A flexible tail is an awkward thing to recognise, because it offers few side chains and must be held largely by its backbone. The sulfur carrier subunit of molybdopterin synthase ends in such a tail, Pro-Pro-Phe-Ala-Gly-Gly, beside a sheet that mixes greasy and polar side chains. An antibody Fv binding here has to accommodate both.

The target sequence is: MQINVIFFGVLSDVVGKNMLTIQDTDNMTDLKRKLITNYPDLIDYTYRMAVNQQMVEDNHRLFDNDIVAIMPPFAGG

The starting Fv is: VH: EVQLVQSGAEVKKPGSSVKVSCKASGYDFLKEFMHWVRQAPGQSLEWIGYIVPKDSLTDYNQKFKNRATLTVDNPTNTAYMELSSLRSEDTAFYYCVNDVDGKDYWGQGTLVTVSS VL: DIQLTQSPSTLSASVGDRVTITCRASESDDEYEYTILTWFQQKPGKAPKLLMYATNYLQSGVPSRFSGSGSGTEFTLTISSLQPDDFATYYCQQISQDGSSFGQGTKVEVK

Here is the predicted structure of the unmutated complex.
């Protein structure tokens, strides 16, 4: 199970990359946990998460090759 | 309550600079991104950029990157947008805007008029 | 560079009508580009208001008669039963890693 995570705006600077893949995760709660574990500086910022262009809740199930966007609130890229 | 209060209207000559202020209240200024958006009269919106107050990280629309400067003064909870090398097409309403707890809050807008 | 085209540019409607506004994004040849589509409402002489984020996420305080759908390059905003407060201009916005842009607007006016 492979999940593609893309970062918008200054959040890519916080993580140090525009995109990464996360293996062996099938829900948003676990994905969020892995992201904070690997990139703890993300906790210092307000951001929104979308799956395949739509907002989702924390327990949303993920499928292979889903695209998760991590972005500043409101607008801007 | 969240409020964003902007500085007043300005009339500027081509080639000059303008600095618009946005004083924030009613929320933790350090925690939330501050965006700047403009709208020429009768036209659509343009995103200029944003600043993260606590560390002054910025992101700019490429169109404005060489002319716009976003800054903050954290002790006064004030954000600033400076636009240099003004041209007549920079005549617009300039807005500061944030998102606090899932709701957008806009300043009242600052009309900047660039004319000779 | 993603361009947004809204249709129609102007729409005449009566209170109670179902209104649909379409926003179409130009395609990108960048395989890593991921576009988020957002909707704004603006009344004359006032600042815009965010209605909907990421296709279908209704902002706090926005009435449930507003809904959104779409994917890829084509997105819609629907008002299920138009109210007097809904006569306004509507803008779509795309957000991508390369930047952000807005559609030209759709004015919804009284018939």
């Amino acid at each position: 199970m492979q999940i593609n995570v893309i970062f918008f705006g200054v959040l890519s600077d916080v993580v140090g990359k525009n995109m990464l893949t996360i293996q062996d995760t099938d829900n948003m709660t676990d994905l969020k946990r892995k992201l904070i574990t690997n990139y703890p500086d993300l906790i210092d910022y307000t951001y929104r998460m979308a799956v395949n262009q739509q907002m989702v809740e924390d327990n949303h199930r993920l499928f292979d090759n889903d695209i998760v966007a991590i972005m500043p609130p409101f607008a801007g890229g | 309550e969240v409020q964003l209060v902007q500085s007043g209207a300005e009339v500027k000559k081509p080639g000059s600079s303008v600095k618009v202020s946005c004083k924030a209240s009613g929320y933790d200024f350090l925690k939330e991104f501050m965006h700047w958006v403009r709208q020429a009269p009768g036209q659509s919106l343009e995103w200029i950029g944003y600043i993260v107050p606590k560390d002054s990280l910025t992101d700019y629309n490429q169109k404005f990157k060489n002319r716009a400067t976003l800054t903050v003064d954290n002790p006064t909870n004030t954000a600033y947008m400076e636009l240099s090398s003004l041209r007549s097409e920079d005549t617009a309403f300039y807005y500061c805007v944030n998102d606090v707890d899932g709701k957008d809050y806009w300043g009242q807008g600052t009309l900047v008029t660039v004319s000779s | 560079d993603i361009q947004l085209t809204q249709s129609p540019s102007t729409l005449s409607a009566s209170v109670g009508d179902r209104v649909t506004i379409t926003c179409r994004a130009s395609e990108s040849d960048d395989e890593y580009e991921y576009t988020i589509l957002t909707w704004f409402q603006q009344k004359p002489g006032k600042a815009p208001k965010l209605l909907m984020y990421a296709t279908n996420y209704l902002q706090s305080g926005v009435p449930s008669r507003f809904s959104g759908s779409g994917s890829g390059t084509e997105f819609t905003l629907t008002i299920s039963s138009l109210q007097p407060d809904d006569f306004a201009t509507y803008y779509c916005q795309q957000i991508s890693q390369d930047g952000s842009s807005f559609g030209q607007g759709t004015k919804v006016e009284v018939k």

Numbering runs sequentially along each chain, with no antibody scheme. Antibody residues are marked heavy or light, and all others are the target's. Every structure and binding change described here is a computational prediction, not an observation. Each mutant is built on the incumbent, the best design so far, and compared with it.

Changing heavy aspartate 104 to glutamate leaves predicted affinity about level. The aspartate, in CDR-H3, rests against Phe74 of the tail, whereas the longer glutamate only grazes it. That contact seems to count for little, and the starting design remains the incumbent.

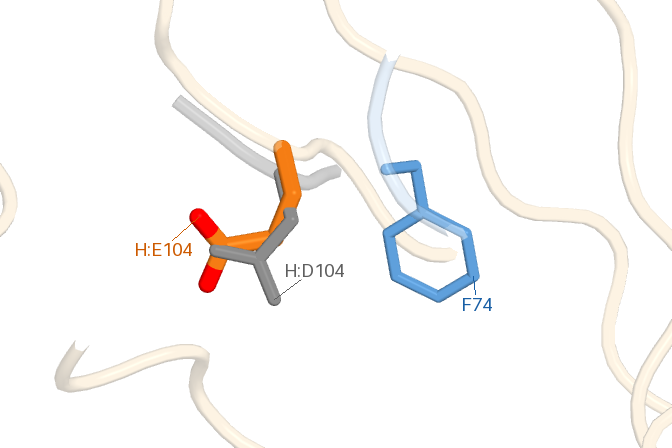
Heavy aspartate 104 to glutamate beside Phe74, with the old side chain gray, the new one orange and target residues blue. Here and below, any dashes link polar atoms that lie close in one sampled model; the text goes by what most predictions agree on, which may be fewer bonds.

Light tyrosine 34 to valine is predicted to improve binding. The CDR-L1 tyrosine spreads across Ile6, Phe8, Ile67 and Ala69 and hydrogen-bonds to the backbone of Asn52 and Gln53. Valine gives up those bonds and touches just Phe8, Gln53 and Ile67. The shrinking contacts do not explain the gain, though the ring may carry a cost in crowding or in burying its hydroxyl. This mutant becomes the incumbent.

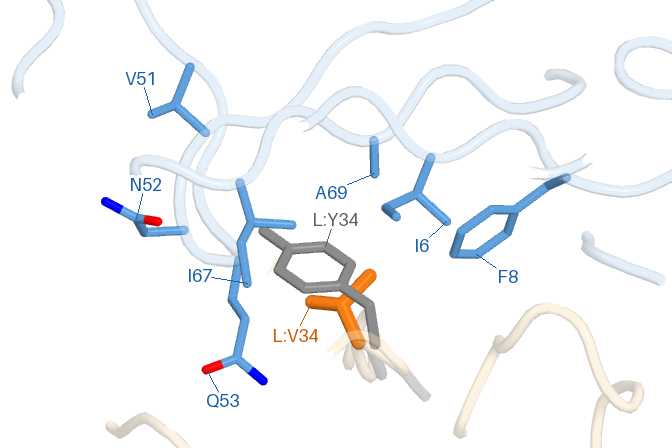
Light tyrosine 34 to valine among Ile6, Phe8, Asn52, Gln53, Ile67 and Ala69.

With light glutamine 93 changed to phenylalanine, predicted binding hardly moves. The CDR-L3 glutamine barely reaches Ala75, while the new ring lies against Phe74. However, heavy His35 loses Ala75 and heavy Trp47 loses Gly76, so the tail may simply be trading partners. The glutamine stays.

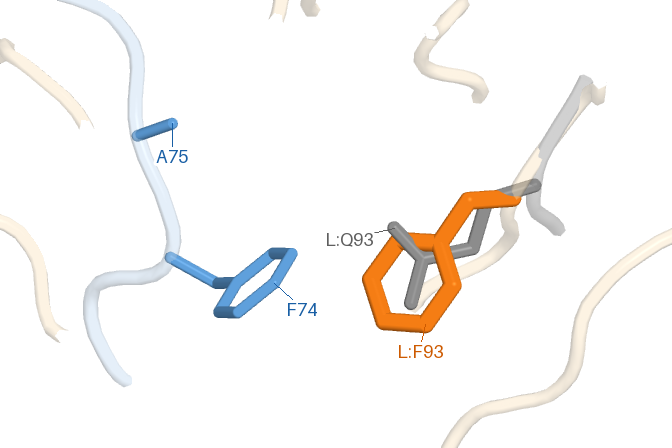
Light glutamine 93 to phenylalanine near Phe74 and Ala75.

The mutant combining heavy glycine 102 to tyrosine with light isoleucine 95 to threonine scores above the incumbent. In CDR-H3, the tyrosine lays a ring against Arg48 and Met55, where glycine had almost nothing to offer. In CDR-L3, threonine keeps the isoleucine's contact with Phe8, reaches Gly76 and hydrogen-bonds to the Ala75 backbone. Either the added surface or the polar partner for the tail could be responsible, and both substitutions are carried forward.

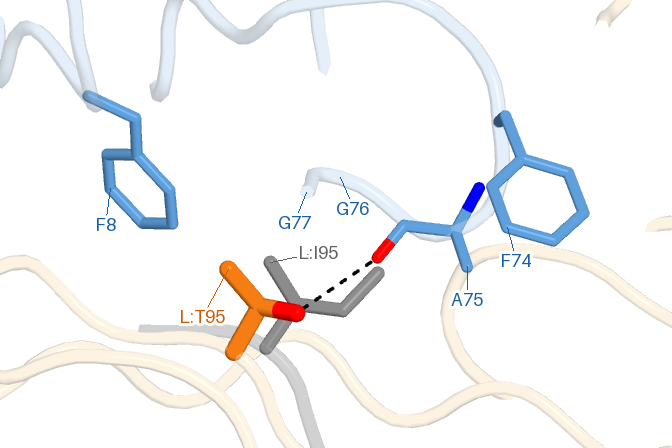
Light isoleucine 95 to threonine, with Phe8 and the tail from Phe74 to Gly77.

Predicted affinity rises when heavy valine 52 to tyrosine is paired with light serine 100 to leucine. The CDR-H2 tyrosine preserves valine's packing on Tyr45 and adds a hydrogen bond to the Asp44 backbone. The CDR-L3 leucine meets Phe74, whereas serine made no lasting contact. Phe74 also exchanges heavy Asp104 and heavy Trp106 for heavy Val37, suggesting that it settles into an aliphatic pocket between the domains. The credit cannot be divided, and the pair enters the incumbent.

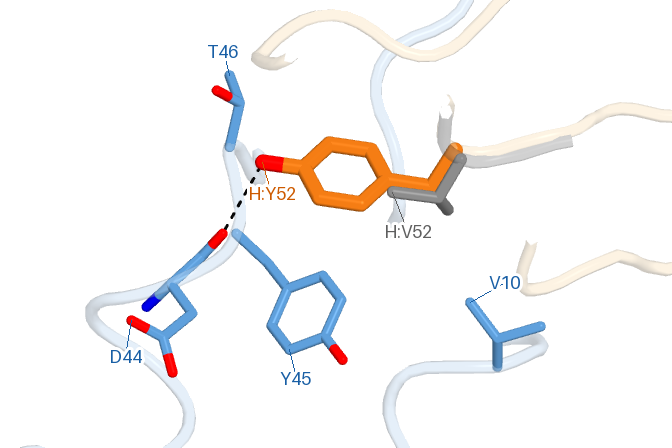
Heavy valine 52 to tyrosine, with Val10, Asp44, Tyr45 and Thr46.

Light serine 96 to tryptophan gives a poorer predicted binder. Both residues only brush Phe8, so the indole adds bulk to CDR-L3 without finding a surface to cover. Neighbouring contacts shift: light Thr95 loses Met71, which it touches in the incumbent, and light Gln97 gains a backbone hydrogen bond with Gly9. The loop may be displaced, and serine is retained.

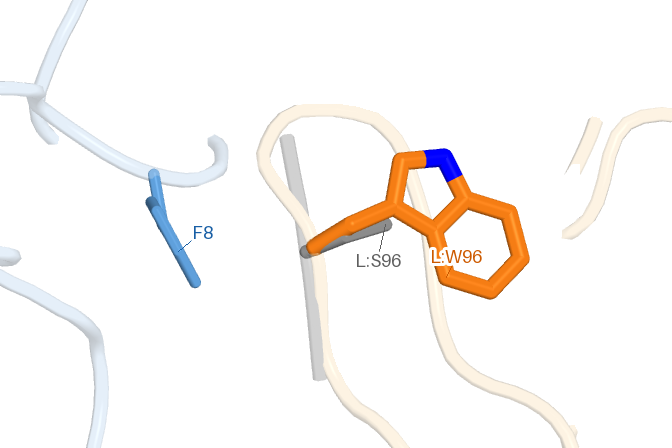
Light serine 96 to tryptophan beside Phe8.

Heavy tyrosine 50 to tryptophan, together with light tyrosine 32 to arginine, is predicted to impair binding severely. The CDR-H2 tyrosine hydrogen-bonds to the Val10 backbone and packs against Val10 and Pro72. Tryptophan, larger and lacking the hydroxyl, keeps only the Val10 packing. In CDR-L1, arginine holds Met19 but releases Asn4 and Ile6, which the tyrosine also covered. Phe74 meanwhile parts from heavy Val37. With losses on both chains, this mutant alone cannot assign the blame, and neither substitution is kept.

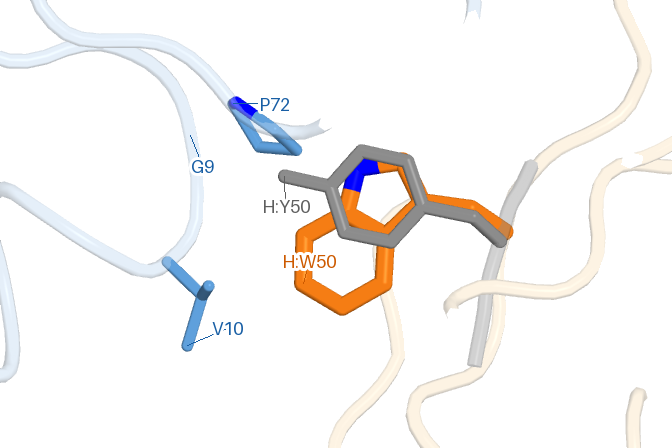
Heavy tyrosine 50 to tryptophan near Gly9, Val10 and Pro72.

Heavy tyrosine 102 to glutamate with heavy aspartate 104 to glutamate scores about the same as the incumbent. Heavy Glu102 surrenders the ring's packing on Arg48 and forms no salt bridge in return, showing that a nearby opposite charge does not guarantee an ion pair. Heavy Glu104 touches Ala75, as the aspartate now does. The incumbent stands.

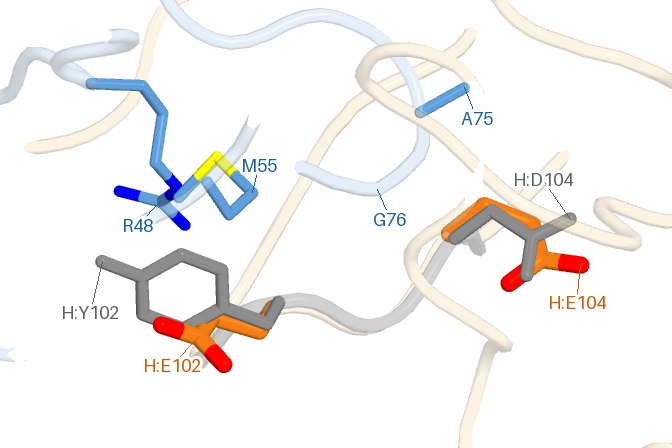
Heavy tyrosine 102 and aspartate 104, each to glutamate, with Arg48, Met55, Ala75 and Gly76.

Predicted affinity falls for heavy aspartate 55 to tyrosine combined with light isoleucine 36 to tyrosine. In CDR-H2, the new tyrosine still packs on Tyr45 but moves its hydrogen bond from that residue to Asp44, which it also lies against. The CDR-L1 change looks costlier: isoleucine fits among Phe8, Gln53, Ala69 and Met71, and tyrosine abandons them all for Met55. The ring probably cannot fit that hydrophobic patch, although the two effects are not separated. Both are dropped.

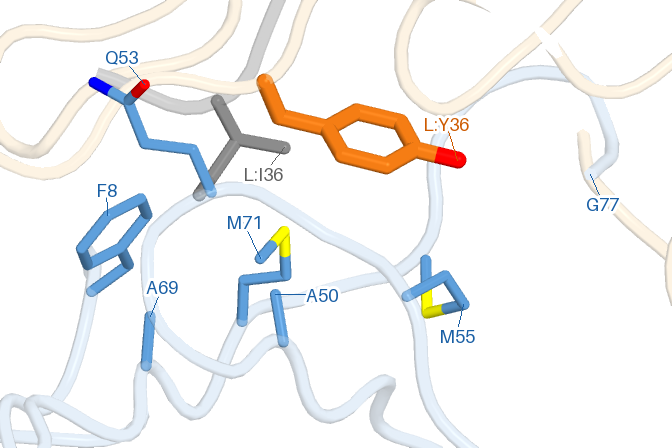
Light isoleucine 36 to tyrosine, with Phe8, Gln53, Met55, Ala69 and Met71.

Heavy tyrosine 102 to glutamine, on its own, makes little difference to predicted binding. Glutamine only skims Arg48, Met55 and Gly76, so the tyrosine's firmer contact with Arg48 appears dispensable. This hints that the ring itself was not the source of the earlier paired gain. Tyrosine nonetheless stays.

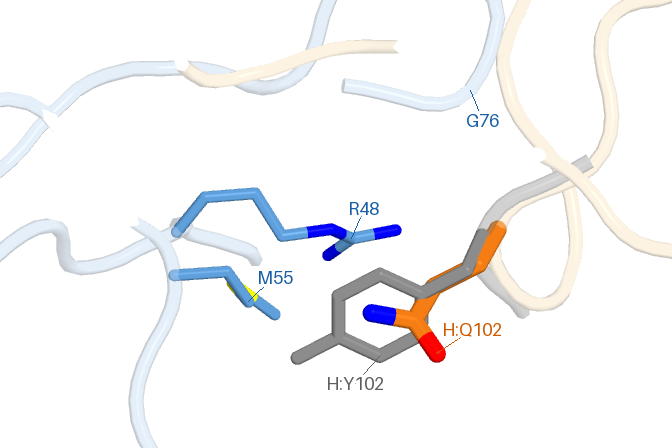
Heavy tyrosine 102 to glutamine near Arg48, Met55 and Gly76.

Trimming heavy aspartate 104 to alanine is also neutral in the prediction. A methyl group suffices to touch Ala75, while heavy Val97 and heavy Asp99 rearrange their contacts with the tail. Since glutamate is tolerated too, neither charge nor length seems important here. The incumbent is unchanged.

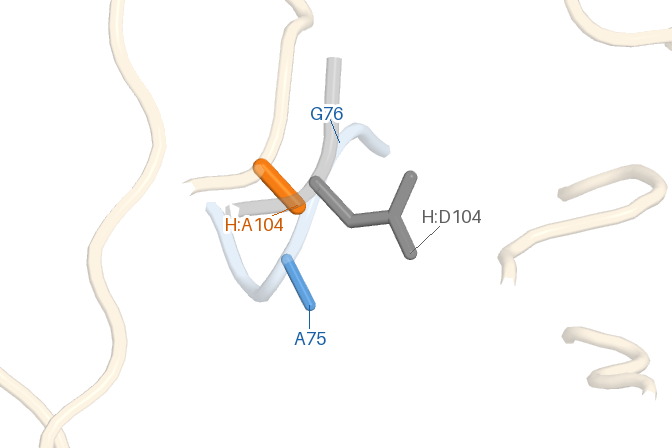
Heavy aspartate 104 to alanine beside Ala75 and Gly76.

Reverting light valine 34 to tyrosine and light leucine 100 to serine is expected to reduce affinity. The tyrosine recovers its broad footprint and its backbone hydrogen bonds to Asn52 and Gln53. Serine lets go of Phe74, as does heavy Val37, and heavy Asp99 loses its bond to Gly76. The result agrees with the earlier preference for valine, so it does not establish how much the leucine contributes. Valine and leucine both remain.

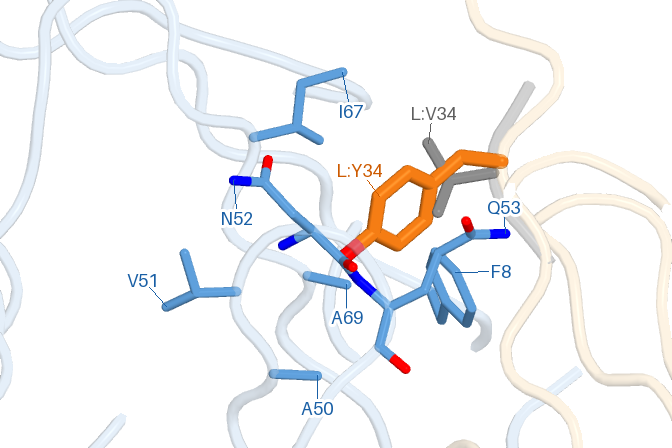
Light valine 34 to tyrosine, with Phe8, Asn52, Gln53, Ile67 and Ala69.

Heavy aspartate 99 to serine leaves predicted affinity essentially where it was. This CDR-H3 aspartate forms a salt bridge with Arg48, runs along the tail from Pro73 to Gly76, and hydrogen-bonds to the backbone of Gly76 and Gly77. Serine keeps the Ala75 contact and hydrogen bonds to Arg48 and Gly76. A short polar group apparently serves without the charge, but it does not displace the incumbent.

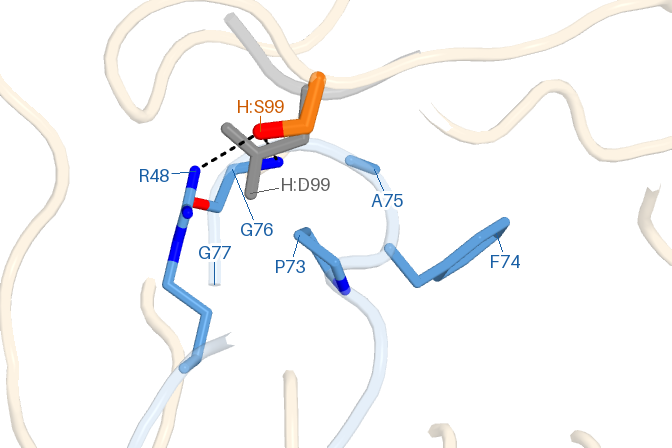
Heavy aspartate 99 to serine, with Arg48 and the tail from Pro73 to Gly77.

The mutant carrying heavy valine 97 to phenylalanine and light tyrosine 53 to methionine scores below the incumbent. The CDR-H3 phenylalanine touches Phe74, as valine does. The framework methionine keeps Met55 and reaches Phe74, but loses the tyrosine's contact with Gly76 and Gly77. Phe74 leaves heavy Val37, and the tail picks up contacts with heavy His35 and heavy Tyr50. Crowding of the pocket or loss of a flat support for the glycines could account for this. Neither change is adopted.

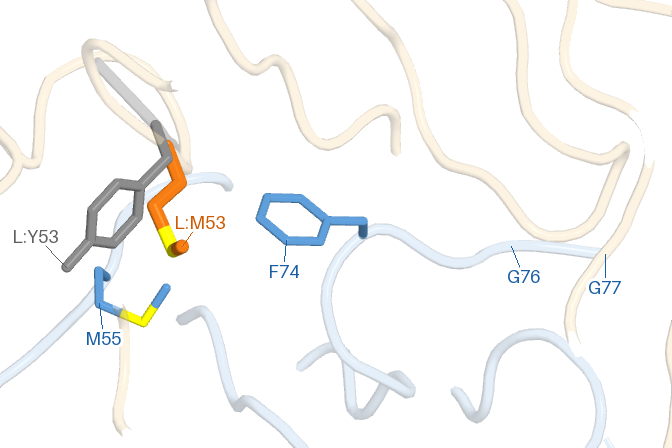
Light tyrosine 53 to methionine, with Met55, Phe74, Gly76 and Gly77.

Heavy tyrosine 102 to histidine with heavy aspartate 104 to glutamate is neither a better nor a poorer predicted binder. Histidine maintains the packing on Arg48 and adds hydrogen bonds to it and to Gly77, while glutamate still touches Ala75. Bonds to a mobile chain end may barely repay the cost of ordering it and displacing water. The incumbent holds.

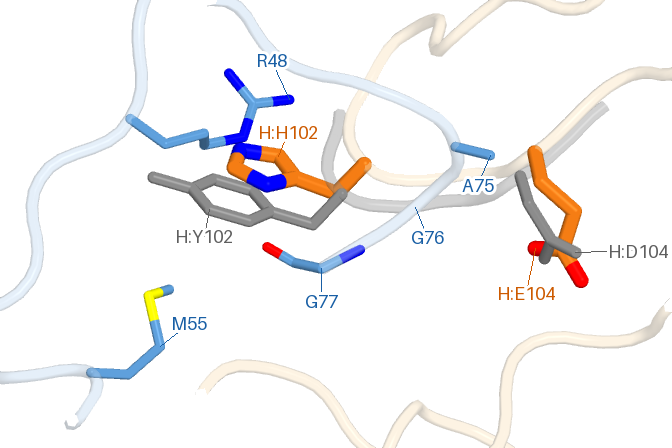
Heavy tyrosine 102 to histidine and aspartate 104 to glutamate, with Arg48, Met55, Ala75, Gly76 and Gly77.

Shortening heavy glutamate 32 to aspartate has no appreciable effect on predicted binding. Either acid sits at the margin of the interface in CDR-H1, scarcely touching Thr46, so there is little to gain or lose. Glutamate is kept.

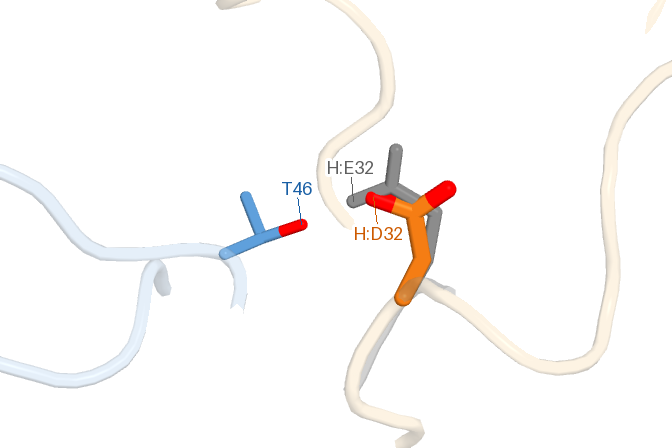
Heavy glutamate 32 to aspartate near Thr46.

Light tyrosine 32 to arginine with light threonine 95 to asparagine scores level with the incumbent. Arginine keeps Met19, loses Ile6 and now hydrogen-bonds to Asn4. Asparagine reproduces the threonine's contacts with Phe8 and Met71. Neither is adopted, but the tolerance of arginine here points, by inference, to heavy Trp50 as the main cause of the earlier steep predicted loss.

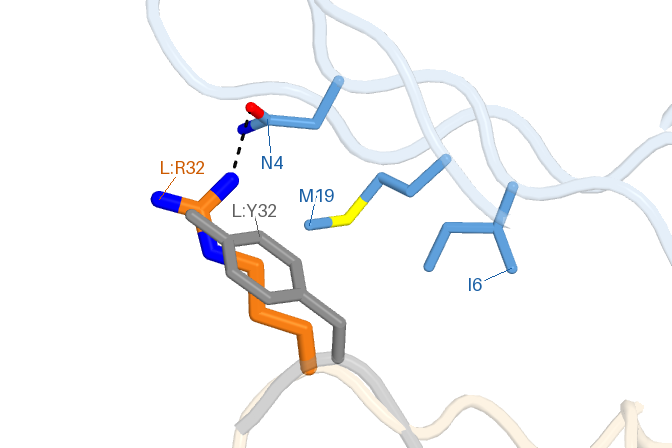
Light tyrosine 32 to arginine, with Asn4, Ile6 and Met19.

Heavy aspartate 99 to glutamate plus light isoleucine 36 to valine is predicted to impair binding. Glutamate preserves the Arg48 salt bridge, but its backbone hydrogen bonding moves from Gly76 and Gly77 to Ala75, and Phe74 shifts from heavy Val37 to heavy Trp106. Valine retains Phe8 and Met71 but loses Gln53 and Ala69. A displaced tail, an underfilled patch or both may be responsible, and the pair is discarded.

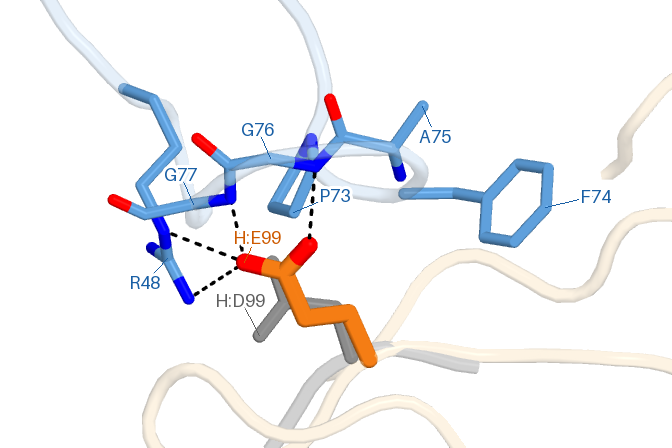
Heavy aspartate 99 to glutamate, with Arg48 and the tail from Pro73 to Gly77.

The best design overall therefore carries heavy Tyr52 and Tyr102 with light Val34, Thr95 and Leu100. It scores far above the starting Fv, and its interface is modelled with confidence.

Its sequence is: VH: EVQLVQSGAEVKKPGSSVKVSCKASGYDFLKEFMHWVRQAPGQSLEWIGYIYPKDSLTDYNQKFKNRATLTVDNPTNTAYMELSSLRSEDTAFYYCVNDVDYKDYWGQGTLVTVSS VL: DIQLTQSPSTLSASVGDRVTITCRASESDDEYEVTILTWFQQKPGKAPKLLMYATNYLQSGVPSRFSGSGSGTEFTLTISSLQPDDFATYYCQQTSQDGLSFGQGTKVEVK

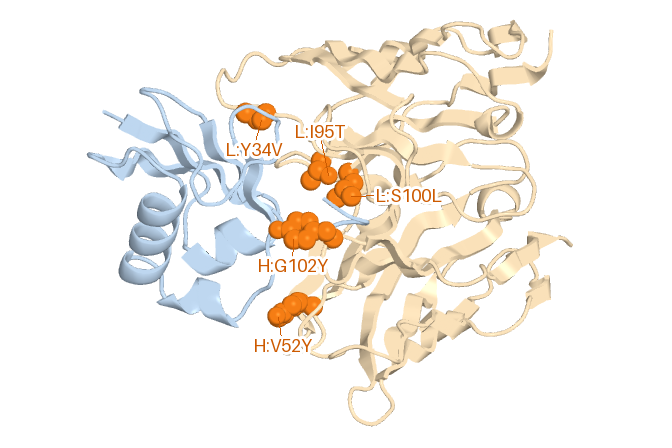
The whole final complex, with the target pale blue, the Fv pale orange and side chains that differ from the start as orange spheres.

The predictions favor a binder that encloses Phe74 between its domains, with aliphatic side chains at heavy 37, heavy 97 and light 100. Several poorer mutants lose the heavy Val37 contact. The rest of the tail suits a short polar residue at heavy 99, aspartate or serine, that reaches both Arg48 and the Gly76 backbone, with light Tyr53 alongside the glycines.

On the sheet around Phe8, Ile67, Ala69 and Met71, the predictions favor modest side chains: valine at light 34, isoleucine at light 36, and threonine or asparagine at light 95. Across the site, tyrosines at heavy 50 and 52 combine packing with hydrogen bonds to the backbone of Val10 and Asp44. Apart from light 34, most of these preferences rest on paired substitutions and are correspondingly less certain.

Heavy 32, 102 and 104 tolerate the alternatives tried, and extra charge or hydrogen bonds there bring no predicted gain. The clearest things to avoid are tyrosine at light 34 and tryptophan at light 96, and probably also tryptophan at heavy 50 and tyrosine at light 36. At this site, a side chain that fits is a better guide to predicted affinity than one that touches the most.